# Fitting an antibody to a Succinatimonas anti-sigma factor antagonist

How do you grip a surface that is both greasy and charged? Our site, on an anti-sigma factor antagonist from Succinatimonas, is mostly helical, with aromatic and aliphatic side chains among serines, acids and bases. A binder has to cover the hydrocarbon without stripping polar groups of water and leaving them unpartnered.

Here is the target: MKITPENFEKYTILTVEGRVDATTAETFYTQTAEFLEKDNKPLLLDFSNLEYISSAGLRSVLKIAKNCQTKHLFFACFALQKPVADVFKFSGFNTIIKIFADKDSAIASLTC

And here is the starting antibody Fv: VH: EVQLQQSGPELVKPGASVKVSCKASGYSGAFFYTYWVKQNHGESLEWIAYIDNFIDKIFYNQKFQGKATVTLDKSSSTAFMHLNSLTSEDSAVYYCARYDDAFQFWGQGTLVTVSA VL: QAVVTQESALTTSPGETVTLTCRSSTGAVGGGRFFNWVQEKPDHLFSGLIGVPNVRAPGVPARFSGSLTGDKAVLTITGAQTEDEAIYFCALGYVGQTVFGGGTKLTVL

The two are predicted to dock like this:
């Protein structure tokens, strides 16, 4: 599991690659939380290279979303692969987290 | 090790109510789903309700709408199911289960017997 | 409302590969719909085998595996053992719905 940051003036994009499962979910949360604390900007997660997410991974994403909400910062995920999108739908997670089809759609939503 | 301890057997008359408890111990994380399941005569399984702790919603099987009410006390890790207006058809073993990617943990079952 | 159908009984021998099937009356699976597999051993011993998206629960032996083809979920036991004699339930789940099959009694002789 690898996280690659892109820090822009008005937001941060984190590209998440590989698997967010029981063995990697805490690392995913800790690294993402560190970027959020350091930059204190709207946060977008690029899931285009995320192949798998477990319930532990979903809990980590929820914790990140709640941190953003407490800070009044925009948070969204985008470009989910079908297997991951199906897990989000099964859990109902897509009803409480903003999810966009692509990067451009997610960035466009920041201005609304 | 995670254990789910359910309350003891209930013997009640028709028209009564029962409240079944299910306490989780040995678990340090949150569960996404808490299920209640009815087993008729030791054979078929039928879901009654589940609590989705991820989105904070409760879902009921339409068949049990109005019959069952479920709650979760997160501070004590104890789930509850209340069954009202009992009839002989409600006599069964009732299980709680905690779901986290799978039905990982099951209670020992609570026998409910409704007899005149 | 969906109906989930399983074989009522199967017989196998130690060391053999056996497959248990599970079908939904509502057709192909996807879009947040998953099958779970649960084992009931004698004296009300329930345990989860396979969960979402198709993952063995912690502590489940590697001989158990799940697969999905269209509207059919398959539980495969590769090299069945005598302790695998049990009743196996599948459950079709998605948000707000969970439907158990009737269960398959597996005998290992």
């Amino acid at each position: 599991m690898k996280i690659t940051p892109e820090n822009f003036e008005k937001y941060t994009i984190l590209t998440v690659e590989g698997r967010v499962d029981a063995t990697t979910a805490e690392t995913f949360y800790t690294q993402t939380a560190e970027f959020l604390e350091k930059d204190n900007k709207p946060l977008l997660l690029d899931f285009s290279n995320l192949e798998y997410i477990s319930s532990a991974g979903l809990r980590s994403v929820l914790k990140i979303a709640k941190n953003c909400q407490t800070k009044h910062l925009f948070f969204a995920c985008f470009a989910l692969q079908k297997p991951v999108a199906d897990v989000f739908k099964f859990s109902g997670f897509n009803t409480i987290i903003k999810i966009f089809a692509d990067k451009d759609s997610a960035i466009a939503s920041l201005t609304c | 090790e995670v254990q789910l301890q359910q309350s003891g057997p209930e013997l009640v008359k028709p028209g009564a109510s029962v409240k079944v408890s299910c306490k989780a111990s040995g678990y340090s994380g949150a569960f996404f789903y808490t299920y209640w399941v009815k087993q008729n005569h030791g054979e078929s399984l039928e879901w009654i309700a589940y609590i989705d702790n991820f989105i904070d919603k409760i879902f009921y099987n339409q068949k049990f709408q109005g019959k069952a009410t479920v709650t979760l006390d997160k501070s004590s890790s104890t789930a509850f199911m209340h069954l009202n207006s009992l009839t002989s058809e409600d006599s069964a073993v009732y299980y709680c289960a905690r779901y986290d990617d799978a039905f990982q943990f099951w209670g020992q079952g609570t026998l409910v017997t409704v007899s005149a | 409302q969906a109906v989930v159908t399983q074989e009522s009984a199967l017989t196998t021998s130690p060391g053999e590969t056996v497959t248990l099937t599970c079908r939904s009356s509502t057709g192909a699976v996807g879009g947040g719909r998953f099958f779970n597999w649960v084992q009931e051993k004698p004296d009300h011993l329930f345990s989860g085998l396979i969960g979402v998206p198709n993952v063995r629960a912690p502590g489940v032996p590697a001989r158990f595996s799940g697969s999905l083809t269209g509207d059919k979920a398959v539980l495969t036991i590769t090299g069945a053992q005598t302790e695998d004699e049990a009743i196996y339930f599948c459950a079709l789940g998605y948000v707000g719905q969970t439907v158990f099959g009737g269960g398959t009694k597996l005998t290992v002789l």

Every structure and outcome we will see comes from prediction, and none from a binding experiment. Binder residues are marked HC or LC, for heavy or light chain, and numbered sequentially along each; unmarked residues are the target's.

At the outset, the heavy chain meets Ser55, Arg59 and a hydrophobic patch around Leu58 and Phe93. The light chain covers Tyr52, Asp86 and Val87, and both chains touch Phe90. We compare each variant with the incumbent, the best design so far.

## HC D101I with LC Y94M/V95R

This variant is a far poorer predicted binder. HC Asp101, in CDR-H3, hydrogen-bonds to the side chain and backbone of Ser55, which isoleucine's side chain cannot do. The two light-chain positions only graze the target. No reliable pose emerges, and we cannot divide the blame.

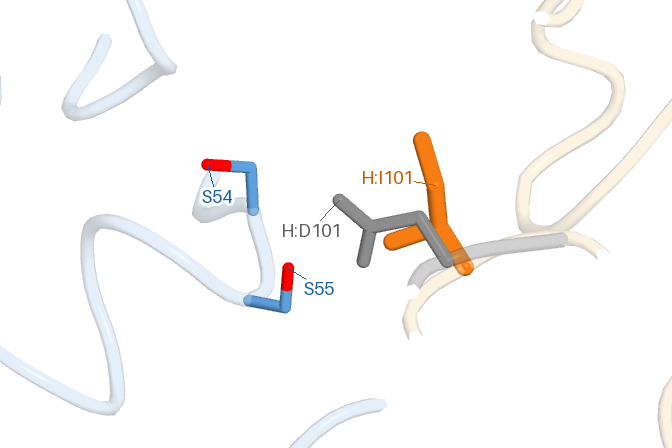
HC D101I, laid onto the incumbent's pose by Ser54 and Ser55, with the old side chain gray, the new one orange and target residues blue. These views use one predicted model apiece and draw its polar contacts as dashes; only those that persist from model to model count as bonds in the text.

## HC D100S/D101G

By the score, this pair is far inferior. HC Asp100 hydrogen-bonds to Ser55 and forms a salt bridge with Arg59. Removing both CDR-H3 carboxylates plausibly undoes that polar attachment, and the model cannot place the variant confidently.

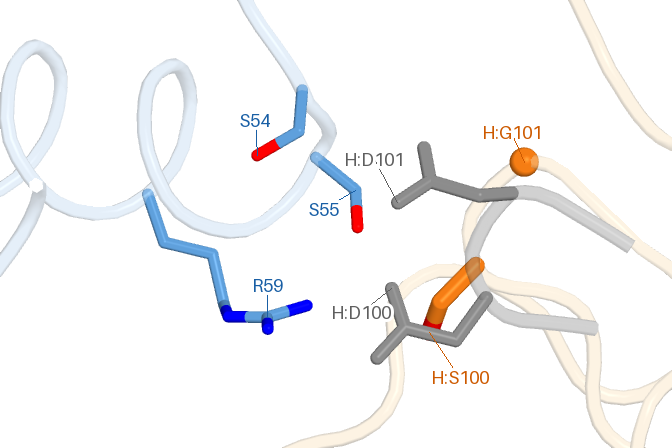
HC D100S/D101G, laid onto the incumbent's pose by Ser54, Ser55 and Arg59.

## HC D101N

Alone, HC D101N makes a much poorer predicted binder, with no dependable pose. Asparagine keeps aspartate's size but loses the charge and trades an acceptor for a donor. I infer that the Ser55 region needs the carboxylate itself.

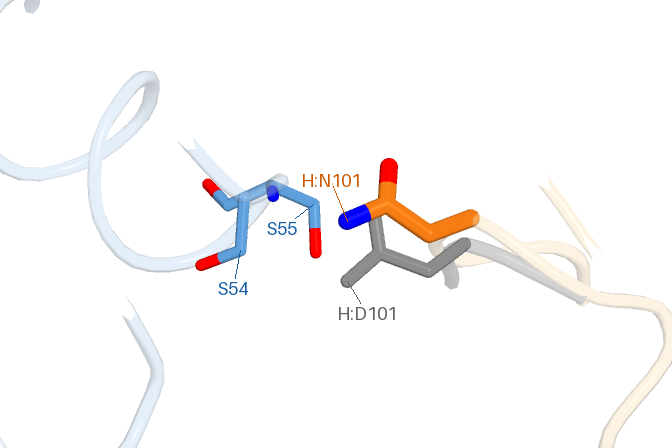
HC D101N, laid onto the incumbent's pose by Ser54 and Ser55.

## LC Y94T

Here the variant is inferior by the score, and its placement is uncertain. LC Tyr94, in CDR-L3, only brushes Phe90, so the contacts do not explain the result. We keep the tyrosine.

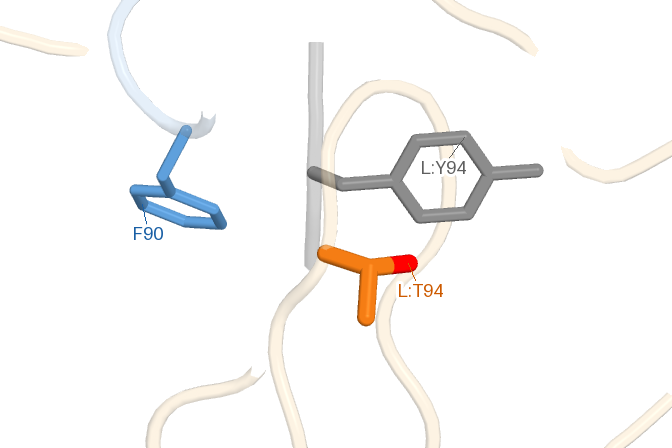
LC Y94T near Phe90.

## HC F54Y

Adding this hydroxyl gives a far poorer predicted binder. HC Phe54, in CDR-H2, rests against Leu58, Leu62 and Phe93. Burying a polar group among them is probably costly, though we have no firm pose to confirm it.

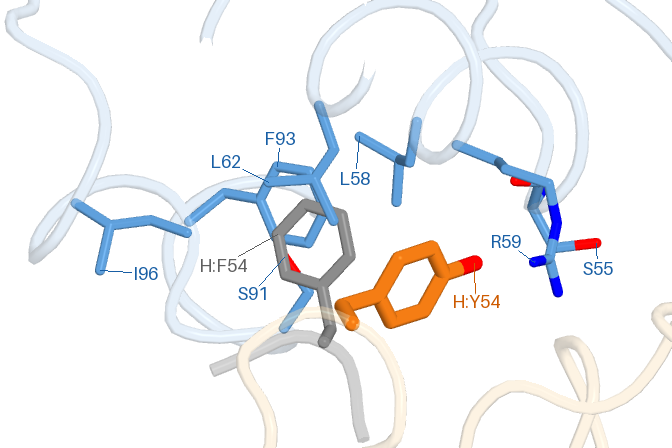
HC F54Y with Leu58, Leu62, Phe93 and their neighbours.

## HC D52F/D101Q with LC V55I

The combination is far inferior by the score and finds no settled pose. HC Asp52 skims Ser91, and LC Val55 lies against Tyr52. Losing the HC Asp101 carboxylate could be explanation enough, so we learn little about the other changes.

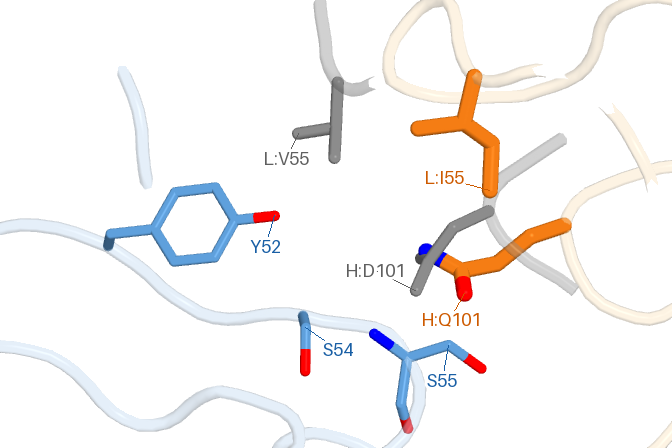
HC D101Q and LC V55I near Tyr52, Ser54 and Ser55.

## HC D100N with LC G32I/P53M

We get a poorer predicted binder, without a trustworthy pose. Asparagine at HC 100 cannot form the Arg59 salt bridge, and isoleucine adds bulk where LC Gly32 skirts Asp86, Lys89 and Phe90. Methionine replaces a proline touching Tyr52 and Val87. Any of these could matter.

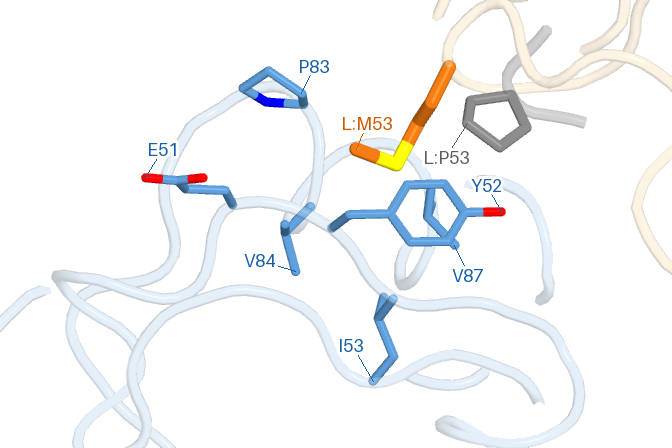
LC P53M near Tyr52, Pro83 and Val87.

## LC G31D/P53M

This pair is a better predicted binder and becomes the incumbent. Where glycine hardly touched, LC Asp31 in CDR-L1 forms a salt bridge with Lys89 and a backbone hydrogen bond to Asp86, despite sitting near that like charge. LC Met53 in CDR-L2 keeps Tyr52 and Val87 and reaches Pro83, while LC Val55 loses Tyr52. Either change, or both, may supply the gain.

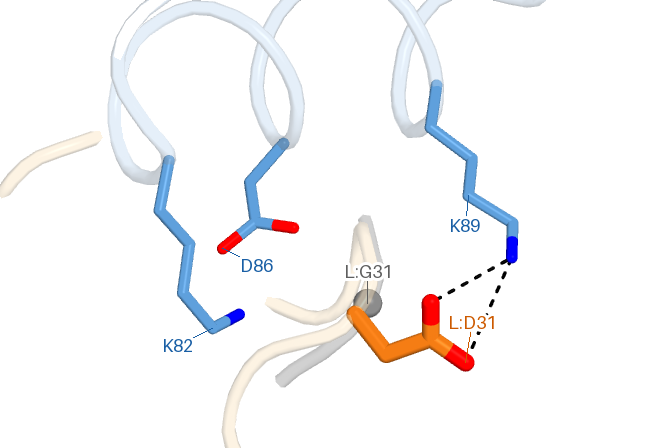
LC G31D beside Lys82, Asp86 and Lys89.

## HC F32H with LC D31L/F34S

The score finds this variant far inferior, and no clear pose survives. Leucine cannot pair with Lys89, and serine removes the LC Phe34 ring that covers Asp86, Val87 and Phe90. Histidine also alters the ring lying against Ser55 and Arg59. The losses may well compound.

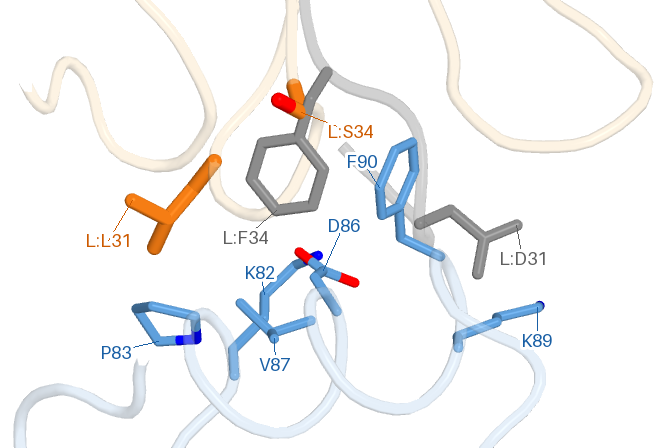
LC D31L/F34S, laid onto the incumbent's pose by Asp86, Val87, Lys89 and Phe90.

## HC Y33R

With this single CDR-H1 change we have a better predicted binder, and we carry it forward. Tyrosine leaned on Ser91; arginine lies against Phe90 and hydrogen-bonds to its backbone. That long donor side chain apparently outweighs what is lost nearby: the HC Ala30 hydrogen bond to Arg59, and HC Phe32's contacts with Ser55 and Arg59.

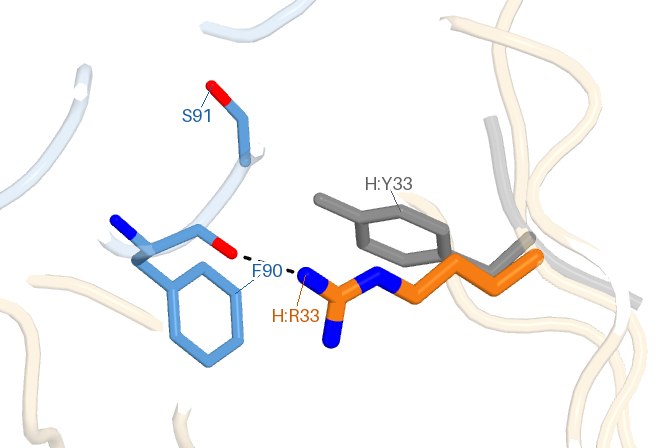
HC Y33R beside Phe90 and Ser91.

## HC R33H/Y99F/D100E

Together these make a much poorer predicted binder, with no assured pose. Histidine may be too short to reach the Phe90 backbone. HC Tyr99, also against Phe90, loses its hydroxyl, and glutamate lengthens the acid facing Ser55 and Arg59. Even chemically similar replacements can be costly in combination.

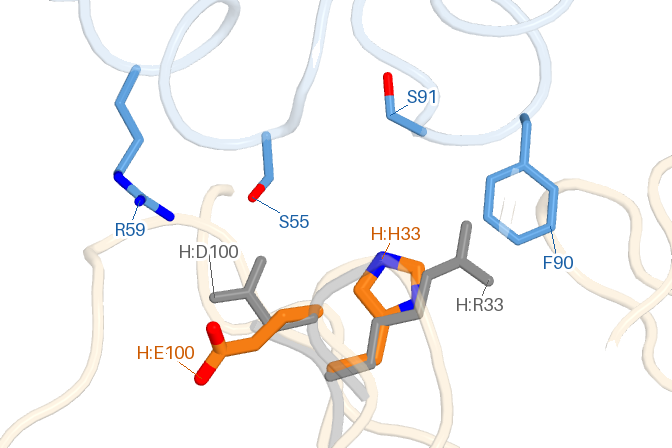
HC R33H/D100E, laid onto the incumbent's pose by Ser55, Arg59, Phe90 and Ser91.

## HC I55Y with LC G32F

This variant is far inferior by the score. HC Ile55 fits against Gly92 and Ile96, while LC Gly32 now hydrogen-bonds to Asp86 through its backbone. Large rings could crowd either spot, but the pose is too uncertain to say.

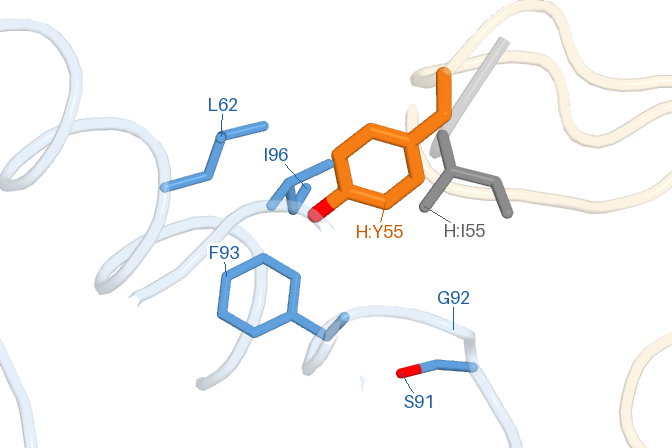
HC I55Y, laid onto the incumbent's pose near Gly92, Phe93 and Ile96.

## LC G96S

The result is a far poorer predicted binder that the model cannot dock convincingly. LC Gly96 has no steady target contact, so the interface offers no explanation. Perhaps CDR-L3 needs a backbone bend that glycine makes easily.

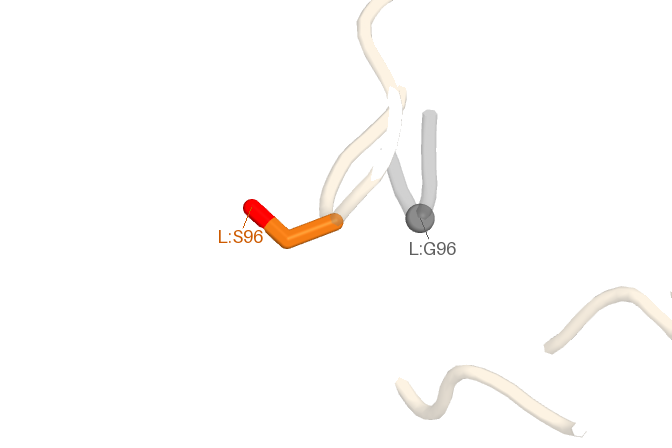
LC G96S, with no target residue close enough to draw.

## HC R33F/D101Y with LC Y94W

By the score, this aromatic trio is far inferior, again without a reliable pose. It removes the arginine that bonds to Phe90 and the carboxylate at Ser55, and enlarges a ring that scarcely meets Phe90. The lost polar groups are the likelier cause.

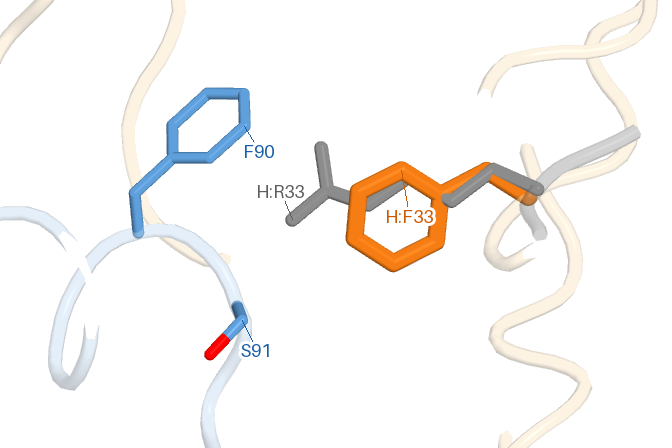
HC R33F, laid onto the incumbent's pose by Phe90 and Ser91.

## LC Y94T on the current incumbent

This time LC Y94T is superior by the score, and it stays. Threonine only grazes Phe90, as tyrosine did, so the effect looks indirect. HC Ala30 regains its bond to Arg59, HC Phe32 meets Ser55 and Ser91, and LC Asp31 no longer crowds the charge of Asp86, although HC Asp100 loses its Ser55 bond. Notice that the same change was inferior before LC G31D/P53M and HC Y33R arrived: background matters.

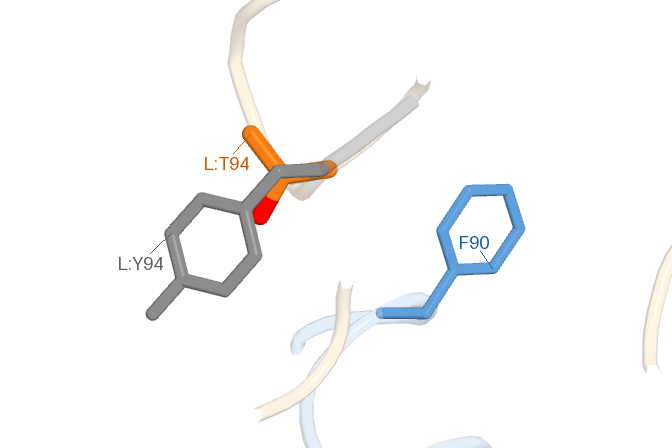
LC Y94T near Phe90.

## HC F103L with LC G93L

These leucines give a poorer predicted binder. LC Leu93 presses on Phe90, which glycine barely reached; LC Val95 joins it, and HC Asp100 recovers a salt bridge to Arg59. But HC Ile55 loses Phe93, and LC Gly32 its bond to Asp86. HC 103 has no steady target contact either way. Extra packing evidently guarantees nothing.

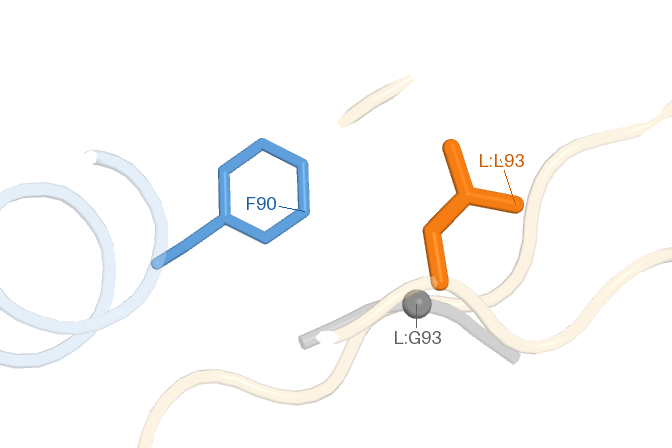
LC G93L beside Phe90.

## HC R33S/I55Q with LC G30I

The variant comes out far inferior by the score, with its pose unresolved. Serine probably cannot span the gap to Phe90, and glutamine brings an amide to where HC Ile55 meets Gly92, Phe93 and Ile96. LC Gly30 only skims Lys82 and Asp86. We cannot separate the effects.

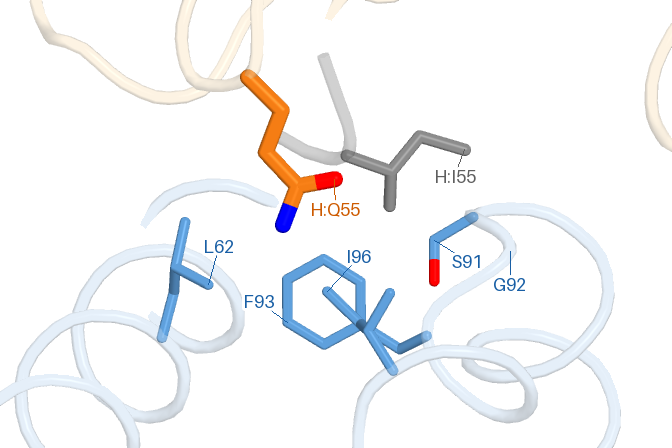
HC I55Q, laid onto the incumbent's pose near Gly92, Phe93 and Ile96.

## HC A30F/F32E/D52N

This set is a better predicted binder and takes over as incumbent. HC Phe30 keeps the backbone bond to Arg59 and adds packing against it. HC Glu32 trades ring contacts with Ser55 and Ser91 for a hydrogen bond to Ser55. HC Asn52, a donor where aspartate was not, bonds to the Ser91 backbone. Nearby, HC Phe54 gains Ser91 and HC Asp100 touches Ser55 and pairs with Arg59, while HC Ile55 loses Phe93. The credit belongs to the set.

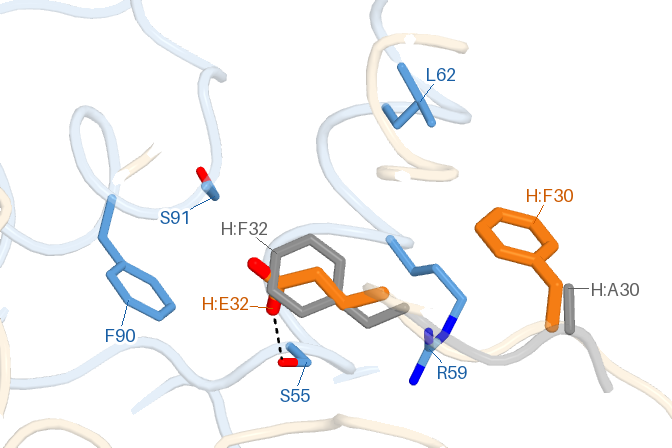
HC A30F/F32E near Ser55, Arg59 and Ser91.

## The resulting design

The best design overall carries HC A30F/F32E/Y33R/D52N and LC G31D/P53M/Y94T. It is a far better predicted binder than the start, with a confidently modelled interface.

Its sequence is: VH: EVQLQQSGPELVKPGASVKVSCKASGYSGFFERTYWVKQNHGESLEWIAYINNFIDKIFYNQKFQGKATVTLDKSSSTAFMHLNSLTSEDSAVYYCARYDDAFQFWGQGTLVTVSA VL: QAVVTQESALTTSPGETVTLTCRSSTGAVGDGRFFNWVQEKPDHLFSGLIGVMNVRAPGVPARFSGSLTGDKAVLTITGAQTEDEAIYFCALGTVGQTVFGGGTKLTVL

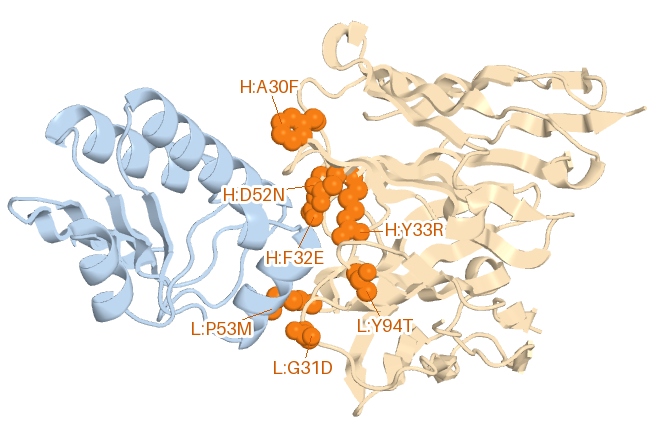
The whole final complex, target pale blue and binder pale orange, with side chains that differ from the start as orange spheres.

## What this target wants

The predictions favor acids facing Ser55 and Arg59: HC Asp101 most clearly, supported by HC Asp100 and Glu32, with HC Phe30 against the arginine. Another acid, LC Asp31, suits Lys89. The backbone at Phe90 and Ser91 takes donors, HC Arg33 and Asn52.

Elsewhere they favor nonpolar cover: HC Phe54 at Leu58 and Phe93, HC Ile55 at Gly92 and Ile96, and LC Met53 across Tyr52, Pro83 and Val87. Phe90 is surrounded by HC Tyr99 and LC Phe34, Val52 and Val95. Many of these preferences rest on contacts or grouped changes, so hold them loosely.

The firmest predicted warnings come from single changes: avoid neutralizing HC Asp101, adding a hydroxyl to HC Phe54, or putting serine in place of LC Gly96. Bulk at LC Gly32 is also suspect. And judge a peripheral residue such as LC Thr94 in the design that will actually carry it.